The starting design is a 94-residue helical minibinder modelled against prefoldin subunit 6 from Pentapetalae.

Target: MISASFKRNELVLKELDLLREDANVYKLIGPVLVKQDLAEANANVRKRIEYISAELKRLDATVQDLEEKQNSKRDTILKLQQRIQSVQAGKGKA

Starting binder: SRRSRRRFARRLPRRLARRLARAFAGSPRLLRSYPYFKLQLEDYIDELAESGELSEEEIEEEAERIVDLFLKVAKAADSEEEKADAKKRGKKNQ

Predicted starting complex, target first:
Amino acid sequence: MISASFKRNELVLKELDLLREDANVYKLIGPVLVKQDLAEANANVRKRIEYISAELKRLDATVQDLEEKQNSKRDTILKLQQRIQSVQAGKGKA
Amino acid sequence: SRRSRRRFARRLPRRLARRLARAFAGSPRLLRSYPYFKLQLEDYIDELAESGELSEEEIEEEAERIVDLFLKVAKAADSEEEKADAKKRGKKNQ
């Protein structure tokens, strides 16, 4: 989803770069169309790409952190299970 | 995340997307600006959907109104550019 949004914005930037400097582009502000300078449109799309790229990087870091926490919890559970088995094994011998 | 899934699912209705694609394909001057307009319209549709204020039908009606407005403005702008280019060439040939 976010990767698809990145590709969409990258395509838009490529197409804007091919326009003539005097080309008419339009900004949509809610339901209203306003004529927009090509330079401003380019800058807006570049900002969106930067934001999306930063968000992708943040999400990757979050996933990695969650995986580390999951592995740590798994290790703790295994240690507790081993302690329970030791206690139960001694009890069963009784 | 499911949030990303929902935003992706709120794309432009196929009927409106075909209308836009057809109009832009017939206009070399506007063809390269189509992705920029489409991106902005789809962002606006997502905003309307997330607000919860409008039904799916009302959102589609709003999108159609904006598409109609854009096509009208774009055709007028394209015609003016053709006239300007013709004047330039005629003057140089004199």

Binder helix 2 supplies most of the interface. Its Y36 sits among target V12, L16, A41 and V45, and its Q40 hydrogen-bonds to the backbone of a target strand. Binder helix 3 lies against target Y26, L28, P31 and L33.

All structures and changes in binding are computed rather than measured. Each variant is compared with the baseline, the best design so far.

## Variant 1: R6L

Binder R6, in helix 1, has no steady target contact. What does the swap R6L do?

Result: Predicted affinity is essentially unchanged, and the baseline stays. L6 only grazes target M1, probably too little to matter.

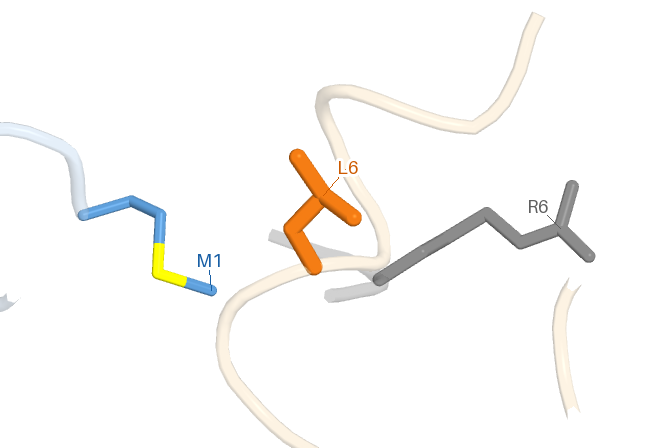
R6L near target M1, with the old side chain gray, the new one orange and target residues blue. Only one of the repeated predictions is pictured each time, with dashes for its possible hydrogen bonds; the text goes by what most predictions agree on, which may be fewer bonds.

## Variant 2: Y36F, V73T

Binder Y36 hydrogen-bonds to target Q36 from its hydrophobic pocket, while binder V73 rests on target Y26. What if one loses a hydroxyl and the other gains one?

Result: The modelled interaction gets weaker, so neither swap is kept. Both residues still pack, but F36 cannot make the hydrogen bond. That loss is a plausible cause, though the swaps are not separated.

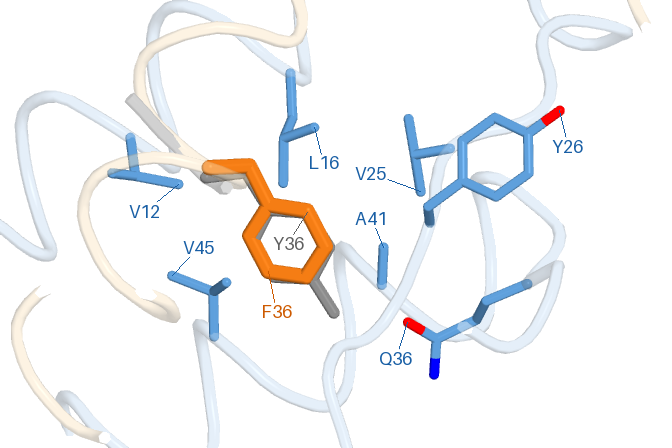
Y36F among target V12, L16, Q36, A41 and V45.

## Variant 3: S33T, Y34A, P35N

In binder helix 2, S33 brushes target V25, Y34 has no steady contact, and P35 packs against target E15. How does changing all three fare?

Result: Predicted affinity increases, and this becomes the baseline. N35 hydrogen-bonds to E15, T33 lightly touches target L19, N24 and V25, and A34 stays out of contact. Binder A77 also gains packing on N24. The run of residues may settle better against the target, but no single swap can take the credit.

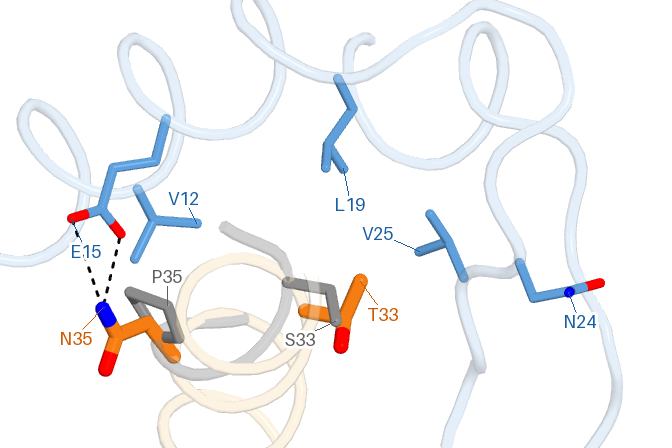
P35N and S33T beside target E15, L19, N24 and V25.

## Variant 4: A21R, E81Q

Binder A21, in helix 1, makes no steady contact; E81, in helix 3, hydrogen-bonds to target N24. What follows from these swaps?

Result: The variant outperforms the baseline in silico and replaces it. Q81 hydrogen-bonds to target D22, while R21 finds no partner. A neutral amide may suit this acidic neighbour better than glutamate does, though R21 could contribute indirectly.

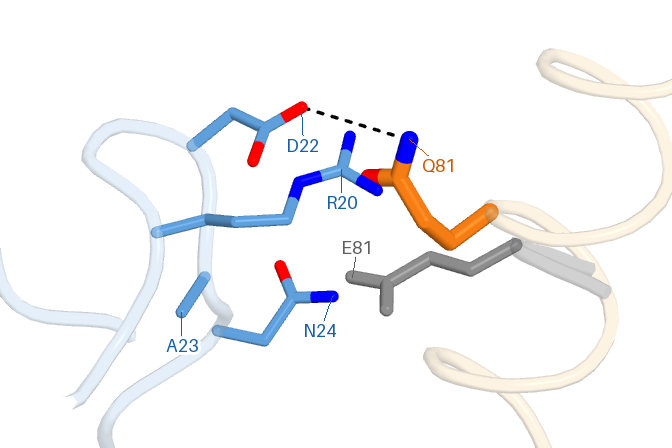
E81Q near target R20, D22 and N24.

## Variant 5: T33N

Binder T33 packs on target L19 in the baseline. How does asparagine compare?

Result: This is expected to be a weaker binder and is dropped. N33 hydrogen-bonds to the backbone of target N24 but leaves L19, and binder F70 loses its packing on target Y26. The new bond apparently cannot repay the lost nonpolar contact.

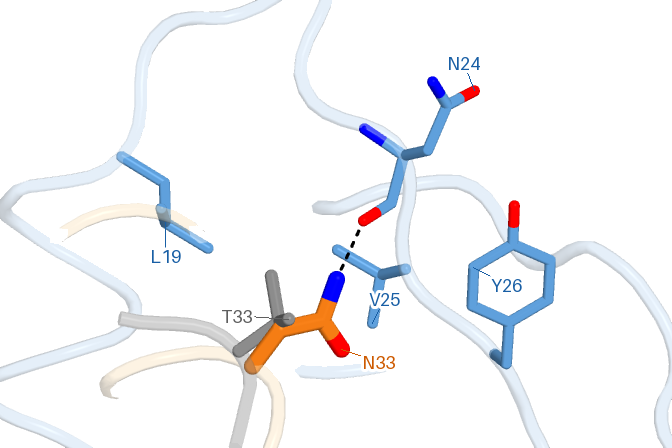
T33N near target L19, N24, V25 and Y26.

## Variant 6: L39Y, Y44G, V73W

Binder L39 lies against target N9, V12 and R48, Y44 against G30 and P31, and V73 against Y26. What happens when all three change size?

Result: Predicted affinity decreases sharply, and the baseline stands. The model cannot place the binder reliably. The larger rings may crowd the interface while glycine removes packing and loosens helix 2.

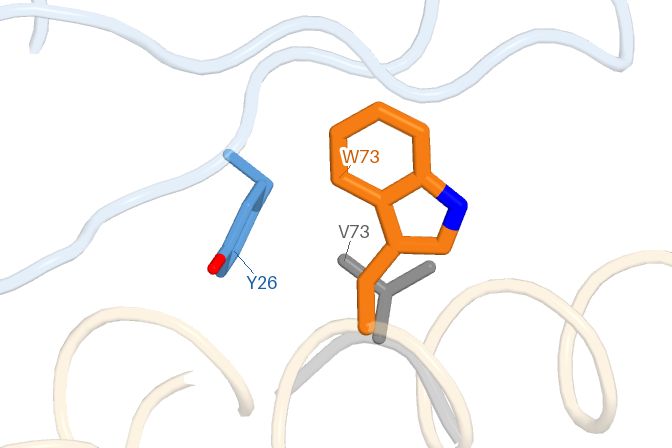
V73W beside target Y26, laid onto the baseline's pose.

## Variant 7: K38N

Binder K38, in helix 2, has no steady target contact. Does asparagine make a difference?

Result: The modelled interaction gets stronger, and K38N is carried forward. N38 has no steady contact either, so the effect seems indirect. Binder Y36 gains a hydrogen bond to target N44 while leaving V25, and binder R29 no longer sits near the like-charged target R20.

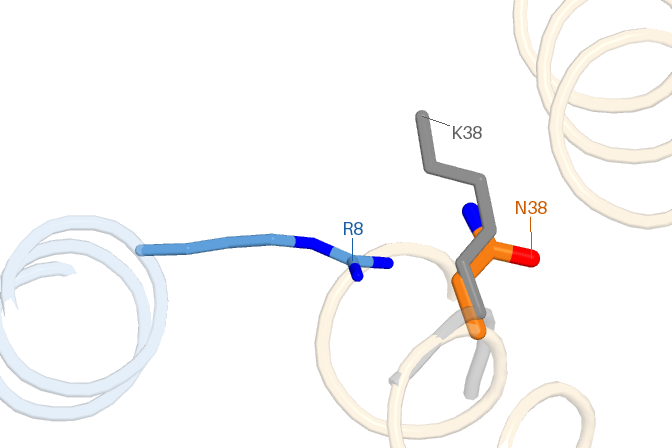
K38N near target R8.

## Variant 8: E42N

Binder E42 forms a salt bridge with target R8. What does removing its charge do?

Result: The two designs are about level in silico, so E42 stays. N42 has no steady contact, suggesting that the bridge adds little.

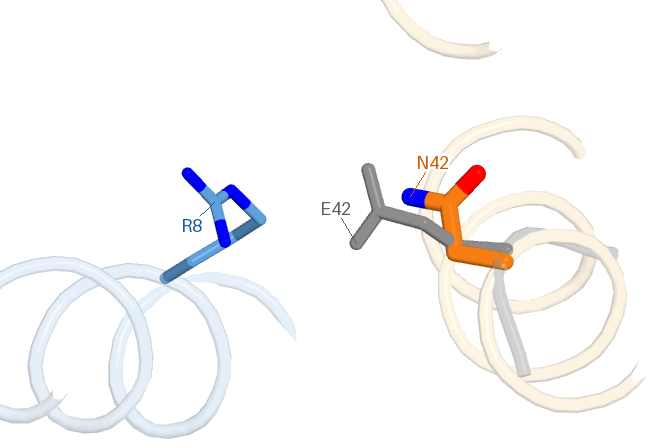
E42N near target R8.

## Variant 9: Y36D, L39Y, E62D

Binder Y36 occupies its pocket, L39 packs on target R8, N9 and V12, and E62 grazes target P31. How do these swaps fare together?

Result: The variant is far inferior by the score and is discarded. No dependable pose emerges. Aspartate in a hydrophobic pocket is a likely problem, and Y39 may be too bulky.

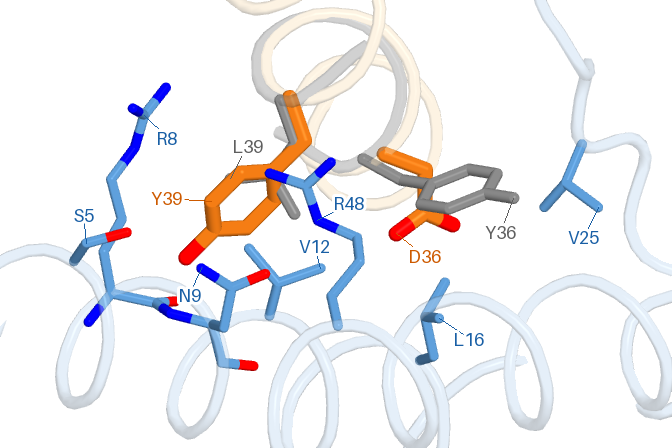
Y36D and L39Y near target R8, N9, V12 and L16, laid onto the baseline's pose.

## Variant 10: Y44L, A74V

Binder Y44 covers target G30 and P31, while A74 just reaches target Y26. What do leucine and valine bring?

Result: The variant underperforms by a wide margin in silico and is set aside. L44 touches target L28 and G30 but loses P31. V74 packs on Y26, while binder F70 loses that contact and binder Y36 loses its bond to target N44. Either losing the ring against proline or crowding at Y26 could be responsible.

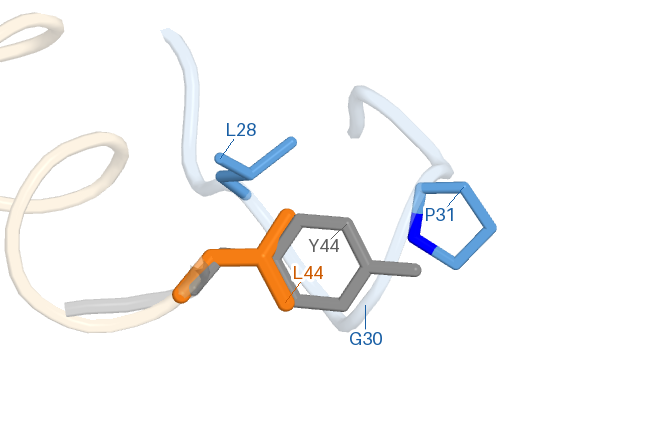
Y44L beside target L28, G30 and P31.

## Variant 11: L69M

Binder L69, in helix 3, packs on target L33. What does a more flexible side chain do?

Result: Predicted affinity holds steady, and L69 is retained. M69 makes the same contact, so either hydrophobic residue seems adequate.

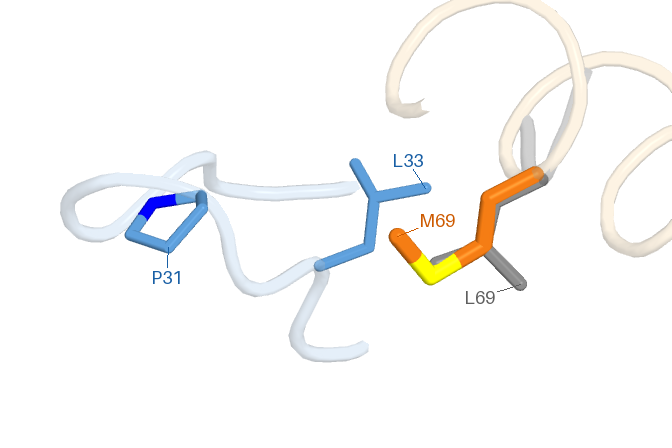
L69M near target P31 and L33.

## Variant 12: L41I, D85Y

Binder L41 packs on target L28, and D85 forms a salt bridge with target R20. What is the effect of swapping both?

Result: The modelled interaction is about as strong as before, leaving the baseline in place. I41 keeps the packing. Y85 has no steady contact, but binder E82 takes over the bridge, which may compensate.

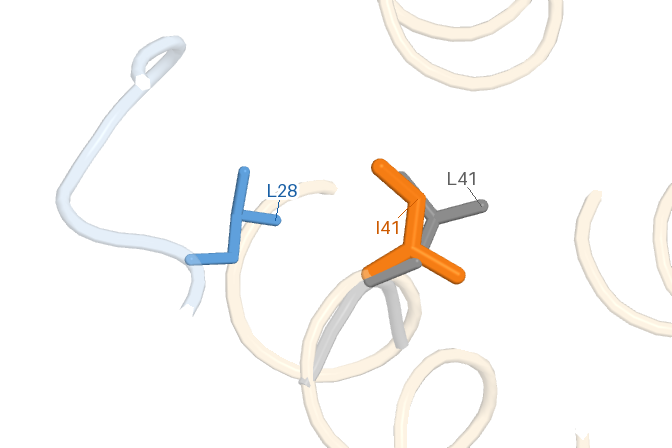
L41I beside target L28.

## Variant 13: R32I, Y36D, E62R

Binder R32 lies along target E15, L18 and L19, Y36 fills its pocket, and E62 skims target P31. What comes of rearranging charges here?

Result: A much weaker binder is expected, and nothing is kept. The pose is too uncertain to read contacts. Sharing Y36D with variant 9 makes the buried charge a suspect, without isolating it.

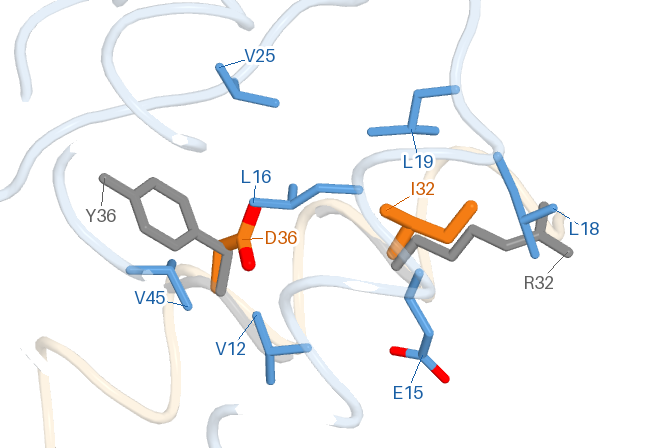
Y36D and R32I near target V12, E15, L16, L18 and L19, laid onto the baseline's pose.

## Variant 14: I66E, F70T, Q81R

In binder helix 3, I66 packs on target L28 and P31, F70 packs on Y26 and L33, and Q81 hydrogen-bonds to D22. How does a more polar face perform?

Result: Predicted affinity decreases steeply, so the baseline remains. The binder has no reliable placement. E66 and T70 probably cover this hydrophobic patch poorly; the part played by R81 is unknown.

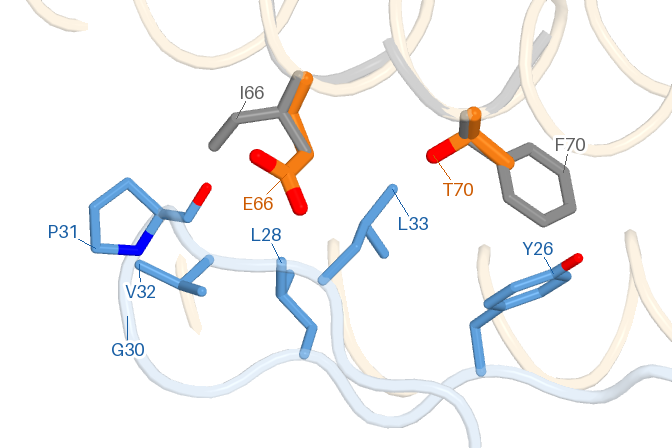
I66E and F70T near target Y26, L28, P31 and L33, laid onto the baseline's pose.

## Variant 15: N35A, V73T

Binder N35 hydrogen-bonds to target E15, and V73 rests on target Y26. What do alanine and threonine change?

Result: The score is about the same, and neither swap is adopted. A35 brushes target V12, while binder R32 forms a salt bridge with E15, perhaps replacing the lost bond. T73 still packs on Y26, and its apparent tolerance points toward Y36F as the liability in variant 2.

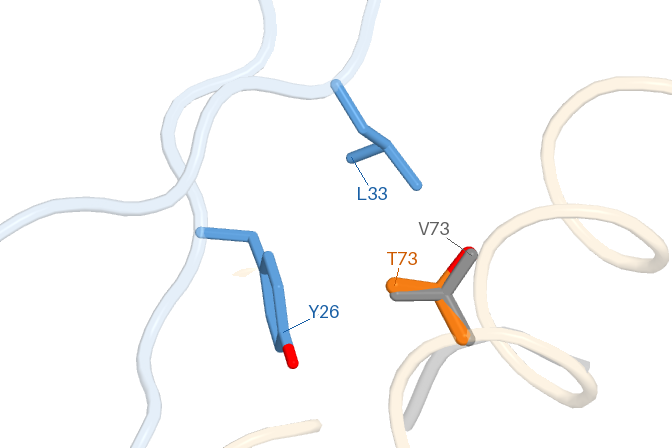
V73T near target Y26 and L33.

## Variant 16: Q40I, R65K

Binder Q40 hydrogen-bonds to the backbone of target Y26 and L28 and packs on K27 and L28. Binder R65 lightly touches target P31. How do isoleucine and lysine compare?

Result: The modelled interaction gets far weaker, and the variant is dropped. No convincing pose remains. Isoleucine's side chain cannot hydrogen-bond to the strand, making it a likelier cause than the conservative R65K.

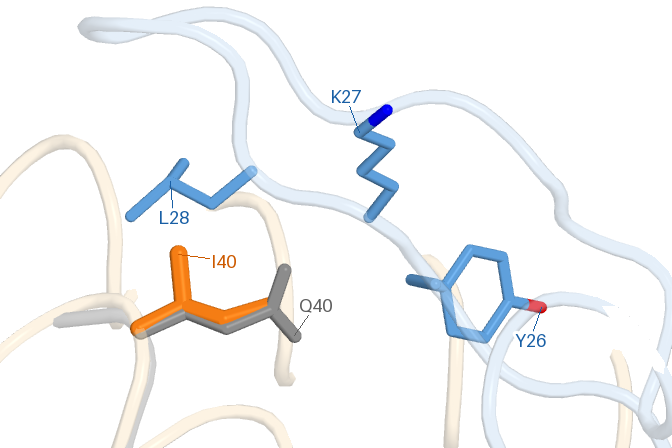
Q40I beside target Y26, K27 and L28, laid onto the baseline's pose.

## What this target wants

The best design is variant 7, which carries A21R, S33T, Y34A, P35N, K38N and E81Q. It is far superior to the start by the score, with a confidently predicted interface.

Final binder: SRRSRRRFARRLPRRLARRLRRAFAGSPRLLRTANYFNLQLEDYIDELAESGELSEEEIEEEAERIVDLFLKVAKAADSEQEKADAKKRGKKNQ

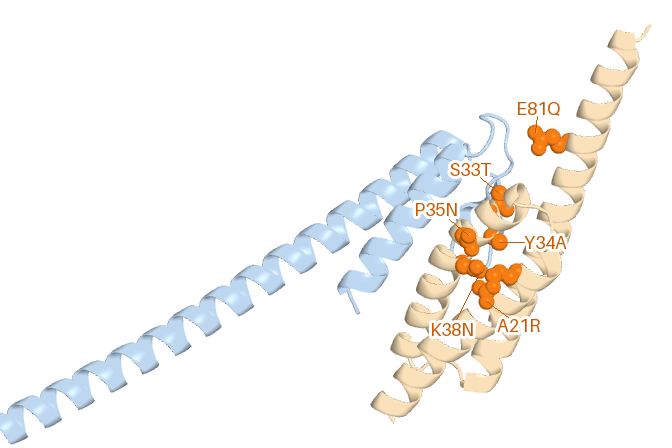
The final complex, with the target pale blue, the binder pale orange and side chains that differ from the start as orange spheres.

On binder helix 2, the predictions favor tyrosine at 36, with its ring in the target's hydrophobic pocket and its hydroxyl reaching target Q36 and N44. They also favor glutamine at 40 against the strand backbone, leucine at 39 and an aromatic ring at 44 over target P31. On helix 3, hydrophobic I66 and F70 cover target Y26, L28, P31 and L33. These preferences are inferred from combined swaps.

Single swaps favor threonine over asparagine at binder 33, and asparagine over lysine at 38. A neutral amide at 81 appears to suit target D22. There is more freedom at binder 35, 41, 42, 69 and 85, and threonine seems acceptable at 73.

The predictions argue against putting charge into the hydrophobic patches, removing the hydrogen bonds to the strand, or adding bulk at binder 39, 73 and 74, where the fit may already be close.